The starting design was a nanobody (VHH) modelled against the regulatory protein LuxR from Mesorhizobium.

Target sequence: MSTVVVADPRGVYLAGLEWVLQKAGHDVVAQCRRPVDVLAHVERHQPDMVIVGVDLADQQTSGLSSRLKAGNSALGIIFIVQPTGRLDVREIQTLDVDGLFLDGISHRFLIECVNAVAAGKKWIDNKIVQQLLMPGSQPQPMSRLTGRETEIADLVSRGLRNKTIAQRLHLSEGTVKMHLHHVYEKLHLGGRAELAWMTHGKAAERPGMGRTGLL

Starting nanobody: QVQLVETGGGLVQPGGSLRLSCTASGFTSGPSLENWVRQAPGKGLEWLSGIDESTGTTYYADSVKGRFTISRDNAKNTLYLQMNSLQPDDTAVYFCAKLVIEESVSDYGVYFEIYWGQGTQVTVSS

Co-folded model of the target and the binder:
């Protein structure tokens, strides 16, 4: 159980966030609508954690994490950032936060972030990590595959293992796994076997190509 | 115990060059991004350059592209920043940073750490 201050300009979003946190066994001790007011609420309530919806281009929130940590280095800080905002994920390395969550459709995955931060771990959304390790790609605002995701999905459908895919595309195996996780999420698949099954049944390889199908 | 140690800062005249070094110890192999970041007096942190440890791919902020070059010596486990055509606005404390991604089977996120060196001062003035 952690005491939490939450901040976001969207009142309905705050209510939903409080509901989710309380069901997970956390205590929301304050809500505020303006991220600039977070410092005062943290000083007043002395929470274990703060969750702040931020626009990283907004000067009013510039250096907010550093100011919060200066007051209490043990304070857990989670930023929720917009997927369509002006986000240069490489600049995220200059943030002093413990959790970085890409705002999305469902709050259920935020609880994974909250629990990790409460346990003294640092947690980052997979979509943000993908951009940090593959900075030539921009996040898609839609649920369709990017060019790199399509390429990796095609290689999986042909039966290549992650290590071989990484070698062929000049990527790390970890980077391939992260791309595949994104593919599975976008296509609502449970894993590699389902991806191979979905695409394998649509096109047959030429006889004698040495293909070994995965079902 | 992981550690990053910067060296190579100092005083240089405008138009001059410096090479910064960052020696890493205690890190295991894995997905990571090694970076140079600076903080000018009275300013926030500014990301300058990064190198993906696994692919060797390099990245630059527009403000330093063409003047700064990031490189790595794997045998010495040392990250470099070659800085050319330095100007007074480049005066700052320069940090190396290493973002390490811990492998995770989590559906939606991974654990990470960012490690920082202590910084080295670069001063560009006549």
């Amino acid at each position: 159980m952690s005491t939490v201050v939450v901040a976001d300009p969207r009142g309905v979003y705050l209510a939903g966030l409080e509901w989710v946190l309380q069901k997970a066994g956390h205590d929301v001790v304050a809500q505020c609508r303006r991220p600039v007011d977070v410092l005062a609420h943290v000083e007043r309530h002395q929470p274990d954690m703060v969750i702040v919806g931020v626009d990283l281009a907004d000067q009013q929130t510039s250096g907010l994490s550093s100011r919060l940590k200066a007051g209490n280095s043990a304070l857990g800080i989670i930023f929720i950032v917009q997927p369509t905002g002006r986000l240069d994920v490489r600049e995220i390395q200059t943030l002093d936060v413990d959790g970085l969550f890409l705002d999305g459709i469902s709050h259920r995955f935020l609880i994974e972030c909250v629990n990790a931060v409460a346990a003294g771990k640092k947690w980052i959304d997979n979509k943000i990590v993908q951009q940090l390790l593959m900075p030539g790609s921009q996040p898609q605002p839609m649920s369709r595959l990017t060019g790199r995701e399509t390429e990796i999905a095609d290689l999986v459908s042909r039966g290549l293992r992650n290590k071989t895919i990484a070698q062929r595309l000049h990527l790390s195996e970890g980077t391939v796994k992260m791309h595949l996780h994104h593919v599975y999420e976008k296509l609502h698949l449970g894993g590699r076997a389902e991806l191979a099954w979905m695409t394998h049944g649509k096109a047959a390889e030429r006889p004698g190509m040495g293909r070994t199908g995965l079902l | 115990q992981v550690q990053l140690v910067e060296t190579g800062g100092g005083l240089v005249q405008p138009g001059g060059s410096l090479r910064l070094s960052c020696t890493a110890s205690g890190f295991t192999s894995g997905p990571s991004l090694e970076n140079w970041v600076r903080q000018a007096p009275g300013k926030g942190l500014e990301w300058l350059s990064g190198i993906d440890e696994s692919t060797g791919t390099t990245y630059y902020a527009d403000s330093v592209k063409g003047r700064f070059t990031i490189s790595r010596d794997n045998a010495k486990n040392t990250l470099y920043l070659q800085m050319n055509s330095l100007q007074p606005d480049d005066t700052a404390v320069y940090f190396c940073a290493k973002l390490v991604i811990e492998e995770s089977v989590s559906d939606y996120g991974v654990y990470f750490e960012i490690y920082w060196g202590q910084g080295t001062q670069v001063t560009v003035s006549s």

Residues are numbered sequentially along each chain, not by an antibody scheme. Every structure and every effect on binding here was computed rather than measured.

The binder's CDR3 loop lay alongside a target strand, with backbone hydrogen bonds joining its Y108, V110 and F112 to target N126, I124 and K122, respectively. Nearby, binder S106 hydrogen-bonded to target E112. At a target helix, N35 of CDR1 hydrogen-bonded to Q93, while the binder's framework residues L45 and W47 rested against target T94 and R90.

## Variant 1: I101->T and Y111->N

Together, I101->T and Y111->N seemed to hurt predicted binding badly. In the starting CDR3, I101 had rested on target V129, and Y111 on target K121 and W123. The variant could not be placed reliably, so its contacts were unknown. Smaller polar side chains probably covered those surfaces less well, but neither substitution could be blamed alone.

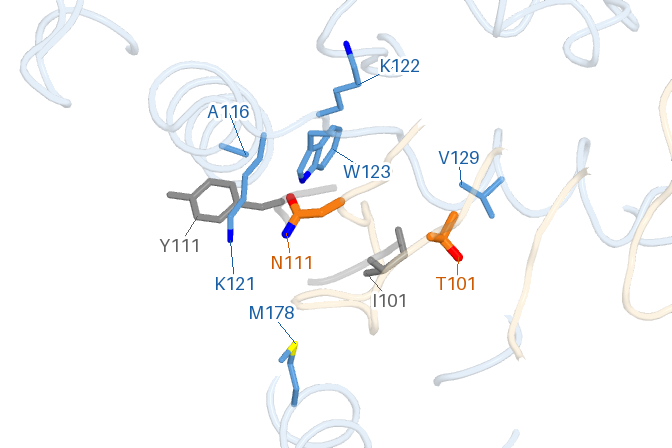
I101->T and Y111->N near target V129, K121 and W123, with old side chains in gray, new ones in orange and target residues in blue. Throughout, dashed lines are the polar contacts of just the one model drawn; the text counts only contacts that most of the models share.

## Variant 2: Y111->F and F112->W

Introducing Y111->F and F112->W greatly decreased predicted affinity relative to the start. Binder F112 had fitted against target K122, W123 and I124, and no dependable pose emerged after the change. Both positions stayed aromatic, so keeping a ring was not enough. The bulk of tryptophan, the loss of the tyrosine hydroxyl, or both may have been responsible.

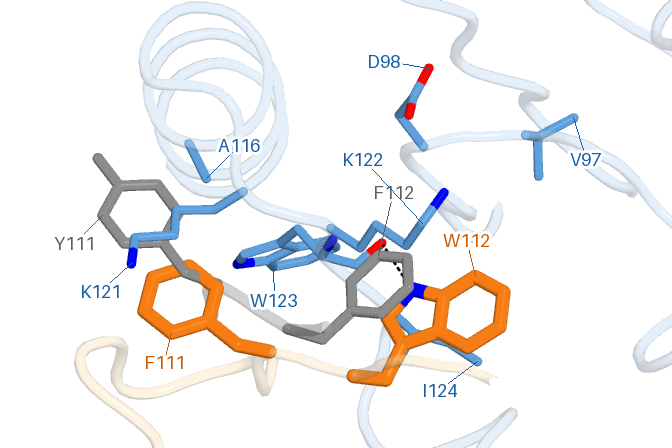
Y111->F and F112->W beside target K121, K122, W123 and I124.

## Variant 3: G109->I

For G109->I, the prediction was much weaker binding than the start. This CDR3 glycine had only grazed target E112 and the stretch from W123 to N126. Light contact need not mean spare room, since glycine can sit where no side chain would fit. The new pose was uncertain, but a branched isoleucine plausibly crowded the paired backbones.

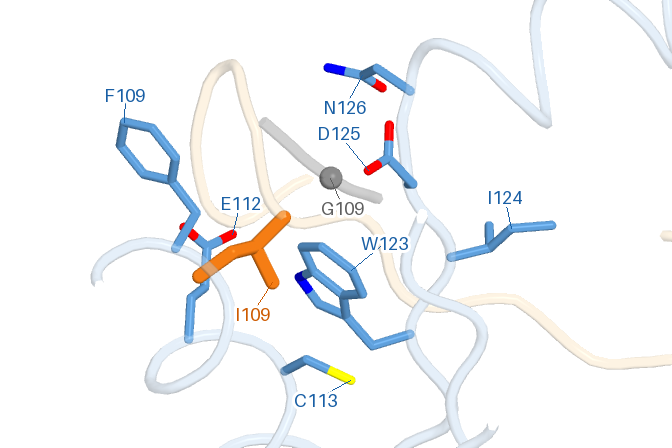
G109->I laid onto the earlier pose, among target E112, W123, I124, D125 and N126.

## Variant 4: N35->Y

With N35->Y, the result was a loss in computed binding relative to the start. The CDR1 asparagine had both touched and hydrogen-bonded to target Q93. Tyrosine places its polar group much farther from the backbone and may have been too long to keep that bond, although there was no trustworthy pose to confirm this.

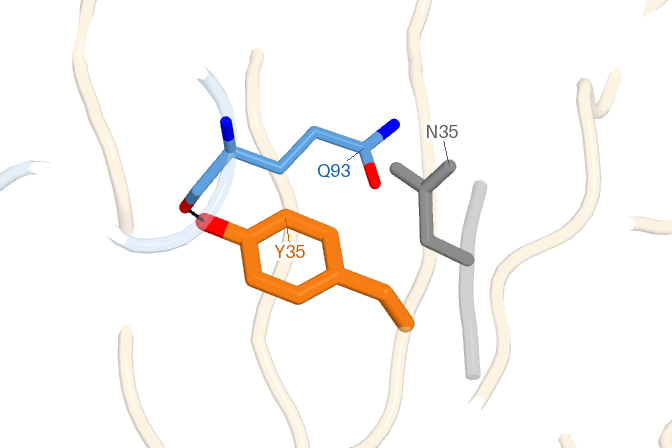
N35->Y beside target Q93.

## Variant 5: E103->N and D107->S

Once E103->N and D107->S were made, the binder was expected to grip more loosely than the start. In CDR3, E103 had made no consistent target contact, and D107 had only brushed target N126. The variant lost both negative charges and had no clear placement. The contacts did not explain this result.

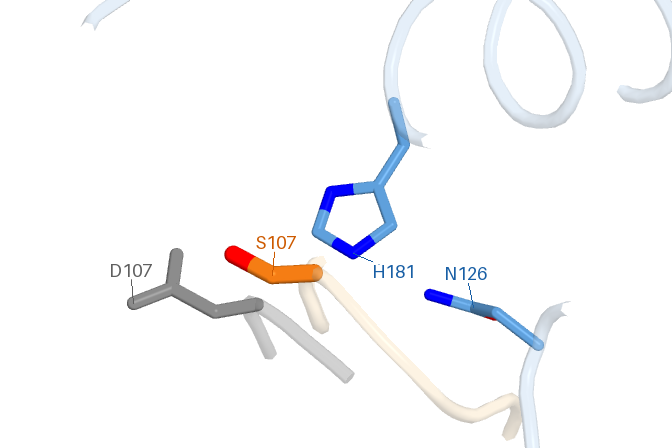
D107->S laid onto the earlier pose, near target N126 and H181.

## Variant 6: G109->P

G109->P appeared to damage predicted binding severely, leaving the start as the best design so far. Where glycine had skimmed the target strand, proline gave no reliable pose. Proline restricts backbone angles and lacks an amide hydrogen. Taken with the isoleucine result, this suggested that the position needed glycine's small size, its flexibility, or both.

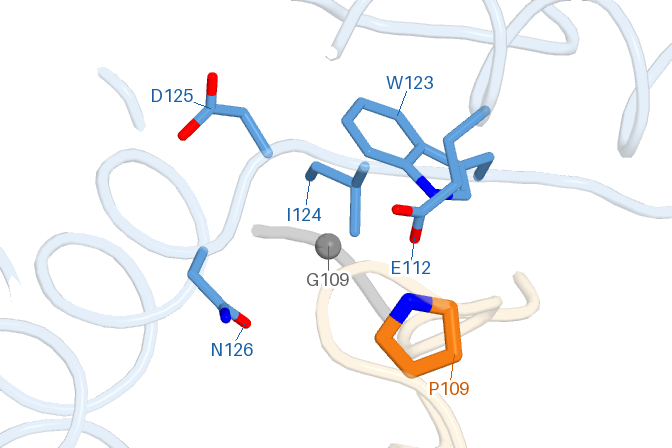
G109->P laid onto the earlier pose, beside target E112 and W123 through N126.

## Variant 7: D52->N

Introducing D52->N into CDR2 increased predicted affinity. The aspartate had made only glancing contact with target L133, whereas asparagine hydrogen-bonded to its backbone. The side chains are similar in size, but an amide can donate a hydrogen bond and a carboxylate cannot, which likely explained the gain. This became the best design so far, and N52 was carried forward.

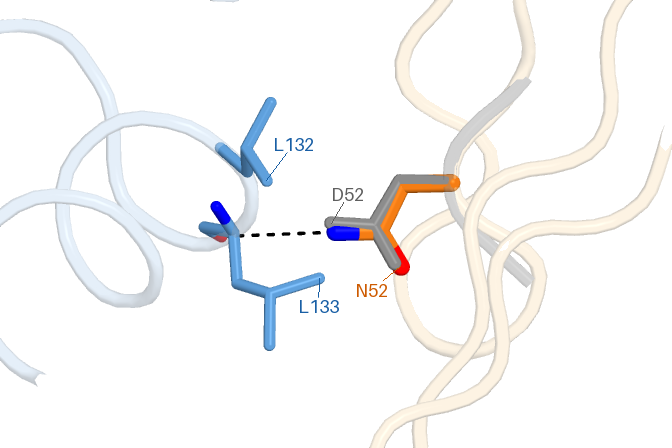
D52->N near target L132 and L133, with the old binder laid onto the new pose.

## Variant 8: Y108->E and G109->H

The prediction for Y108->E with G109->H was sharply reduced binding compared with the N52 design. Binder Y108 had leaned on target F109, and the variant's placement was unresolved. Glutamate removed a ring and brought negative charge toward an acidic part of the target, while histidine added bulk where other replacements for glycine had fared poorly. Either could have accounted for the loss.

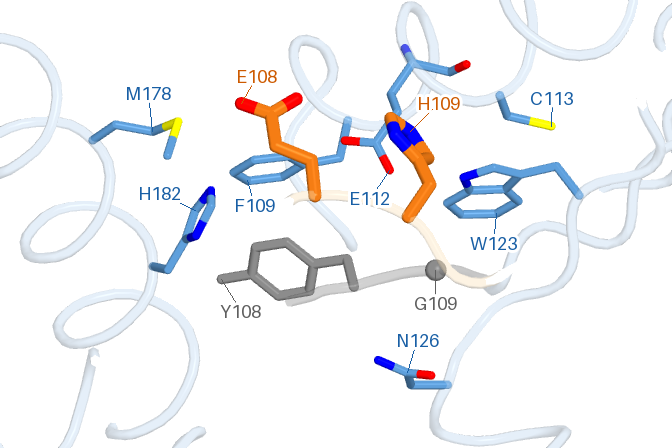
Y108->E and G109->H laid onto the earlier pose, near target F109, E112, W123 and N126.

## Variant 9: Y59->K and L99->M

For Y59->K with L99->M, computed binding was roughly level with the best design so far. In CDR2, Y59 had rested on target P135, while lysine only skirted target D88, V89 and P135. In CDR3, methionine kept leucine's contact with target I92 and also reached L132. Binder Y108 gained contact with target I105 as well. Gains and losses may have cancelled, and neither substitution was kept.

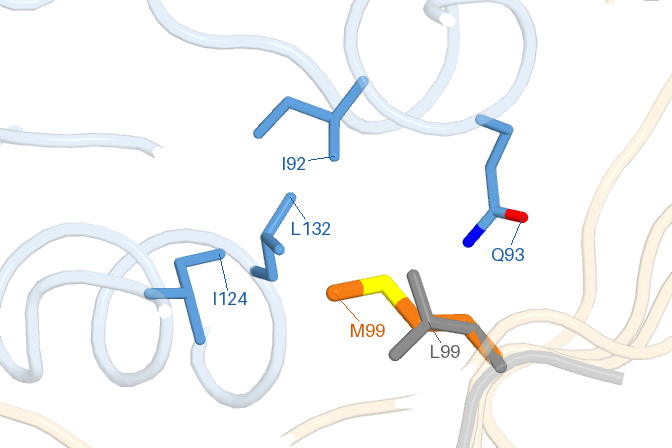
L99->M among target I92, Q93, I124 and L132.

## Variant 10: L33->I and I114->T

With L33->I and I114->T in place, the binder was predicted to hold more tightly than the N52 design. In CDR1, L33 had lightly touched target Q93 and L132, whereas isoleucine settled against target L133. Binder position 114, in CDR3, grazed target Q93 both before and after. Elsewhere, that glutamine gained a hydrogen bond from the backbone of binder L99 and contact with binder W116.

Isoleucine's branching may have suited the target's leucine patch, but the substitutions were not tested separately. Both were carried forward.

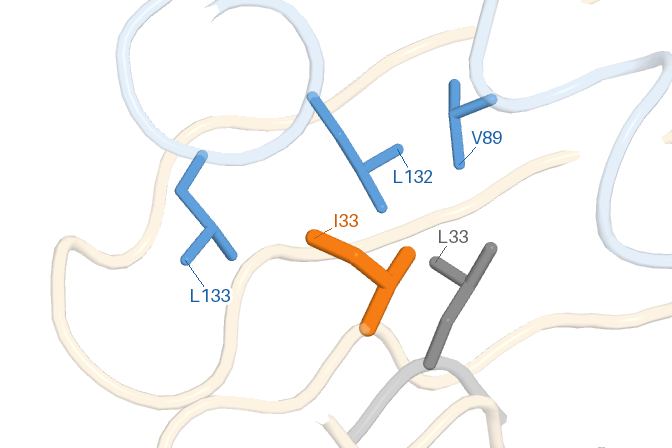
L33->I beside target V89, L132 and L133.

## Variant 11: Y108->R

Y108->R seemed to help predicted binding. Arginine kept tyrosine's contact with target F109 and the backbone hydrogen bond to N126. It also lay against target I105 and K127 and formed a salt bridge with D125, while binder V110 gained contact with target N126. Arginine's hydrocarbon stem and charged tip probably suited this mix of nonpolar and acidic surface. R108 joined the best design so far.

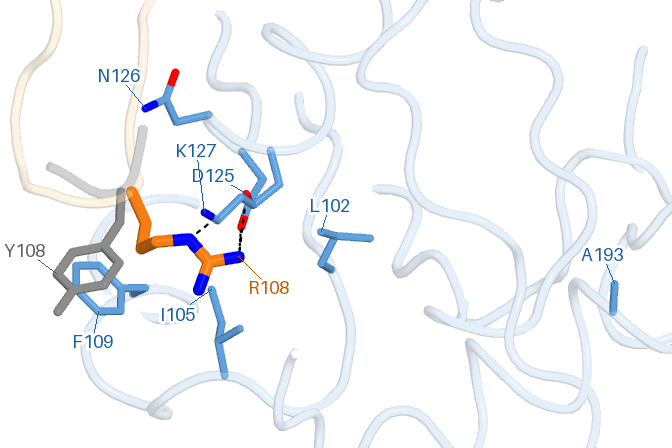
Y108->R among target I105, F109, D125, N126 and K127.

## Variant 12: E113->W

Introducing E113->W into the R108 design greatly decreased predicted affinity. The CDR3 glutamate had rested on target K122, and tryptophan touched both K121 and K122. However, the binder shifted: W47 lost its hydrogen bond to the backbone of target R90, A97 lost contact with target Q93, and the L99 backbone lost its bond to that glutamine. The larger ring apparently bought local contact at the expense of overall fit, and it also removed a negative charge beside the target lysines.

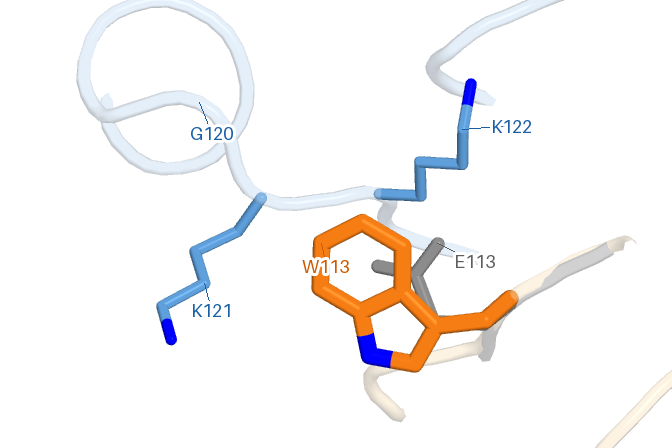
E113->W near target G120, K121 and K122, with the old binder laid onto the new pose.

## Variant 13: R108->D

For R108->D, the computed verdict was far weaker binding than the best design so far. Aspartate made no lasting target contact, giving up arginine's packing, salt bridge and backbone bond. The pose moved, and binder I33 and L45 lost contact with target L132 and T94, while W47 lost its bond to target R90. Aspartate was probably too short to reach and may have been repelled by target D125.

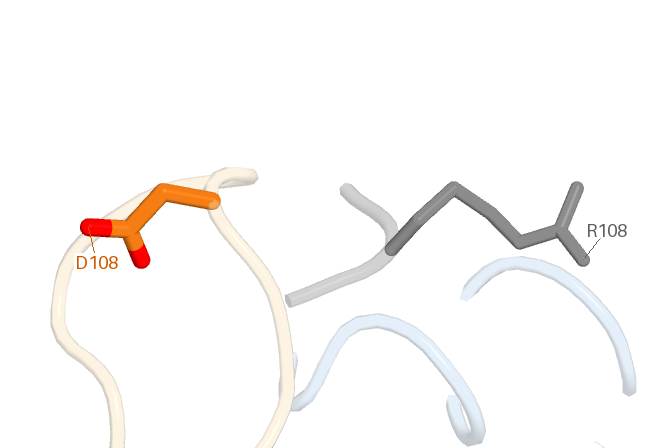
R108->D with the old binder laid onto the new pose and no target residue close enough to draw.

## Variant 14: P31->G and Y111->K

The result for P31->G with Y111->K was a large loss in predicted binding relative to the R108 design. P31 of CDR1 had sat against target L133, and Y111 against target K121 and W123. The variant bound differently in the model, with G31 just brushing target K122. Binder K111 paired backbones with target Q93, lay along T94, L95 and D96, and formed a salt bridge with D96, but also approached the like charge of target K122. These new contacts apparently did not make up for the original arrangement, and neither substitution was kept.

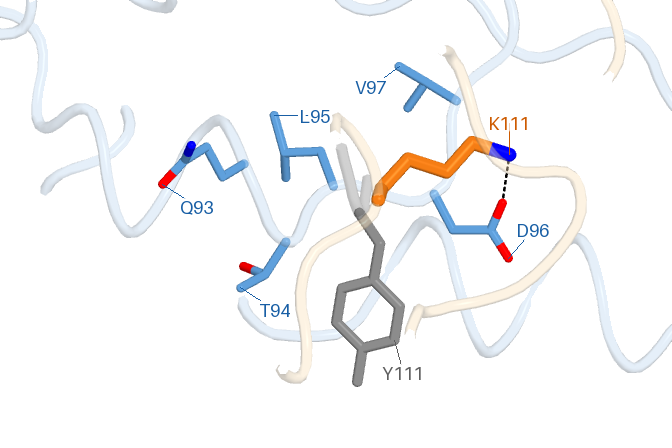
Y111->K near target Q93 through V97, with the old binder laid onto the new pose.

## The best design overall

Variant 11 ranked highest, carrying L33->I, D52->N, Y108->R and I114->T. Its predicted binding was far better than that of the start, and its interface was modelled with confidence.

Final nanobody: QVQLVETGGGLVQPGGSLRLSCTASGFTSGPSIENWVRQAPGKGLEWLSGINESTGTTYYADSVKGRFTISRDNAKNTLYLQMNSLQPDDTAVYFCAKLVIEESVSDRGVYFETYWGQGTQVTVSS

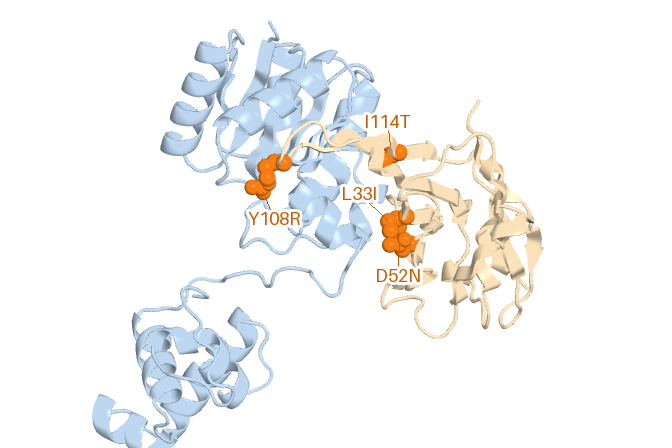
The whole final complex, with the target in pale blue, the binder in pale orange and side chains that differ from the start as orange spheres.

## What this target wants from a binder

The predictions favored a CDR3 that paired its backbone with target K122 through N126. Binder position 108 did best with arginine, long enough to cover target F109 and oppositely charged to D125, and position 109 with glycine. The best design also kept E113 and the aromatic Y111 and F112, although those rings were only changed in paired substitutions.

Nonpolar binder residues P31, I33, L99 and I101 covered target I92, V129, L132 and L133, and a neutral hydrogen-bond donor was preferred at binder position 52. Target Q93 was held by the small amide of binder N35 and the backbone of L99, while framework V37, L45, W47 and W116 supported the same helix.

The predictions argued against added bulk at binder positions 35, 109 and 113, proline at 109, and negative charge at 108. They favored substitutions that added a contact while leaving the existing pose intact.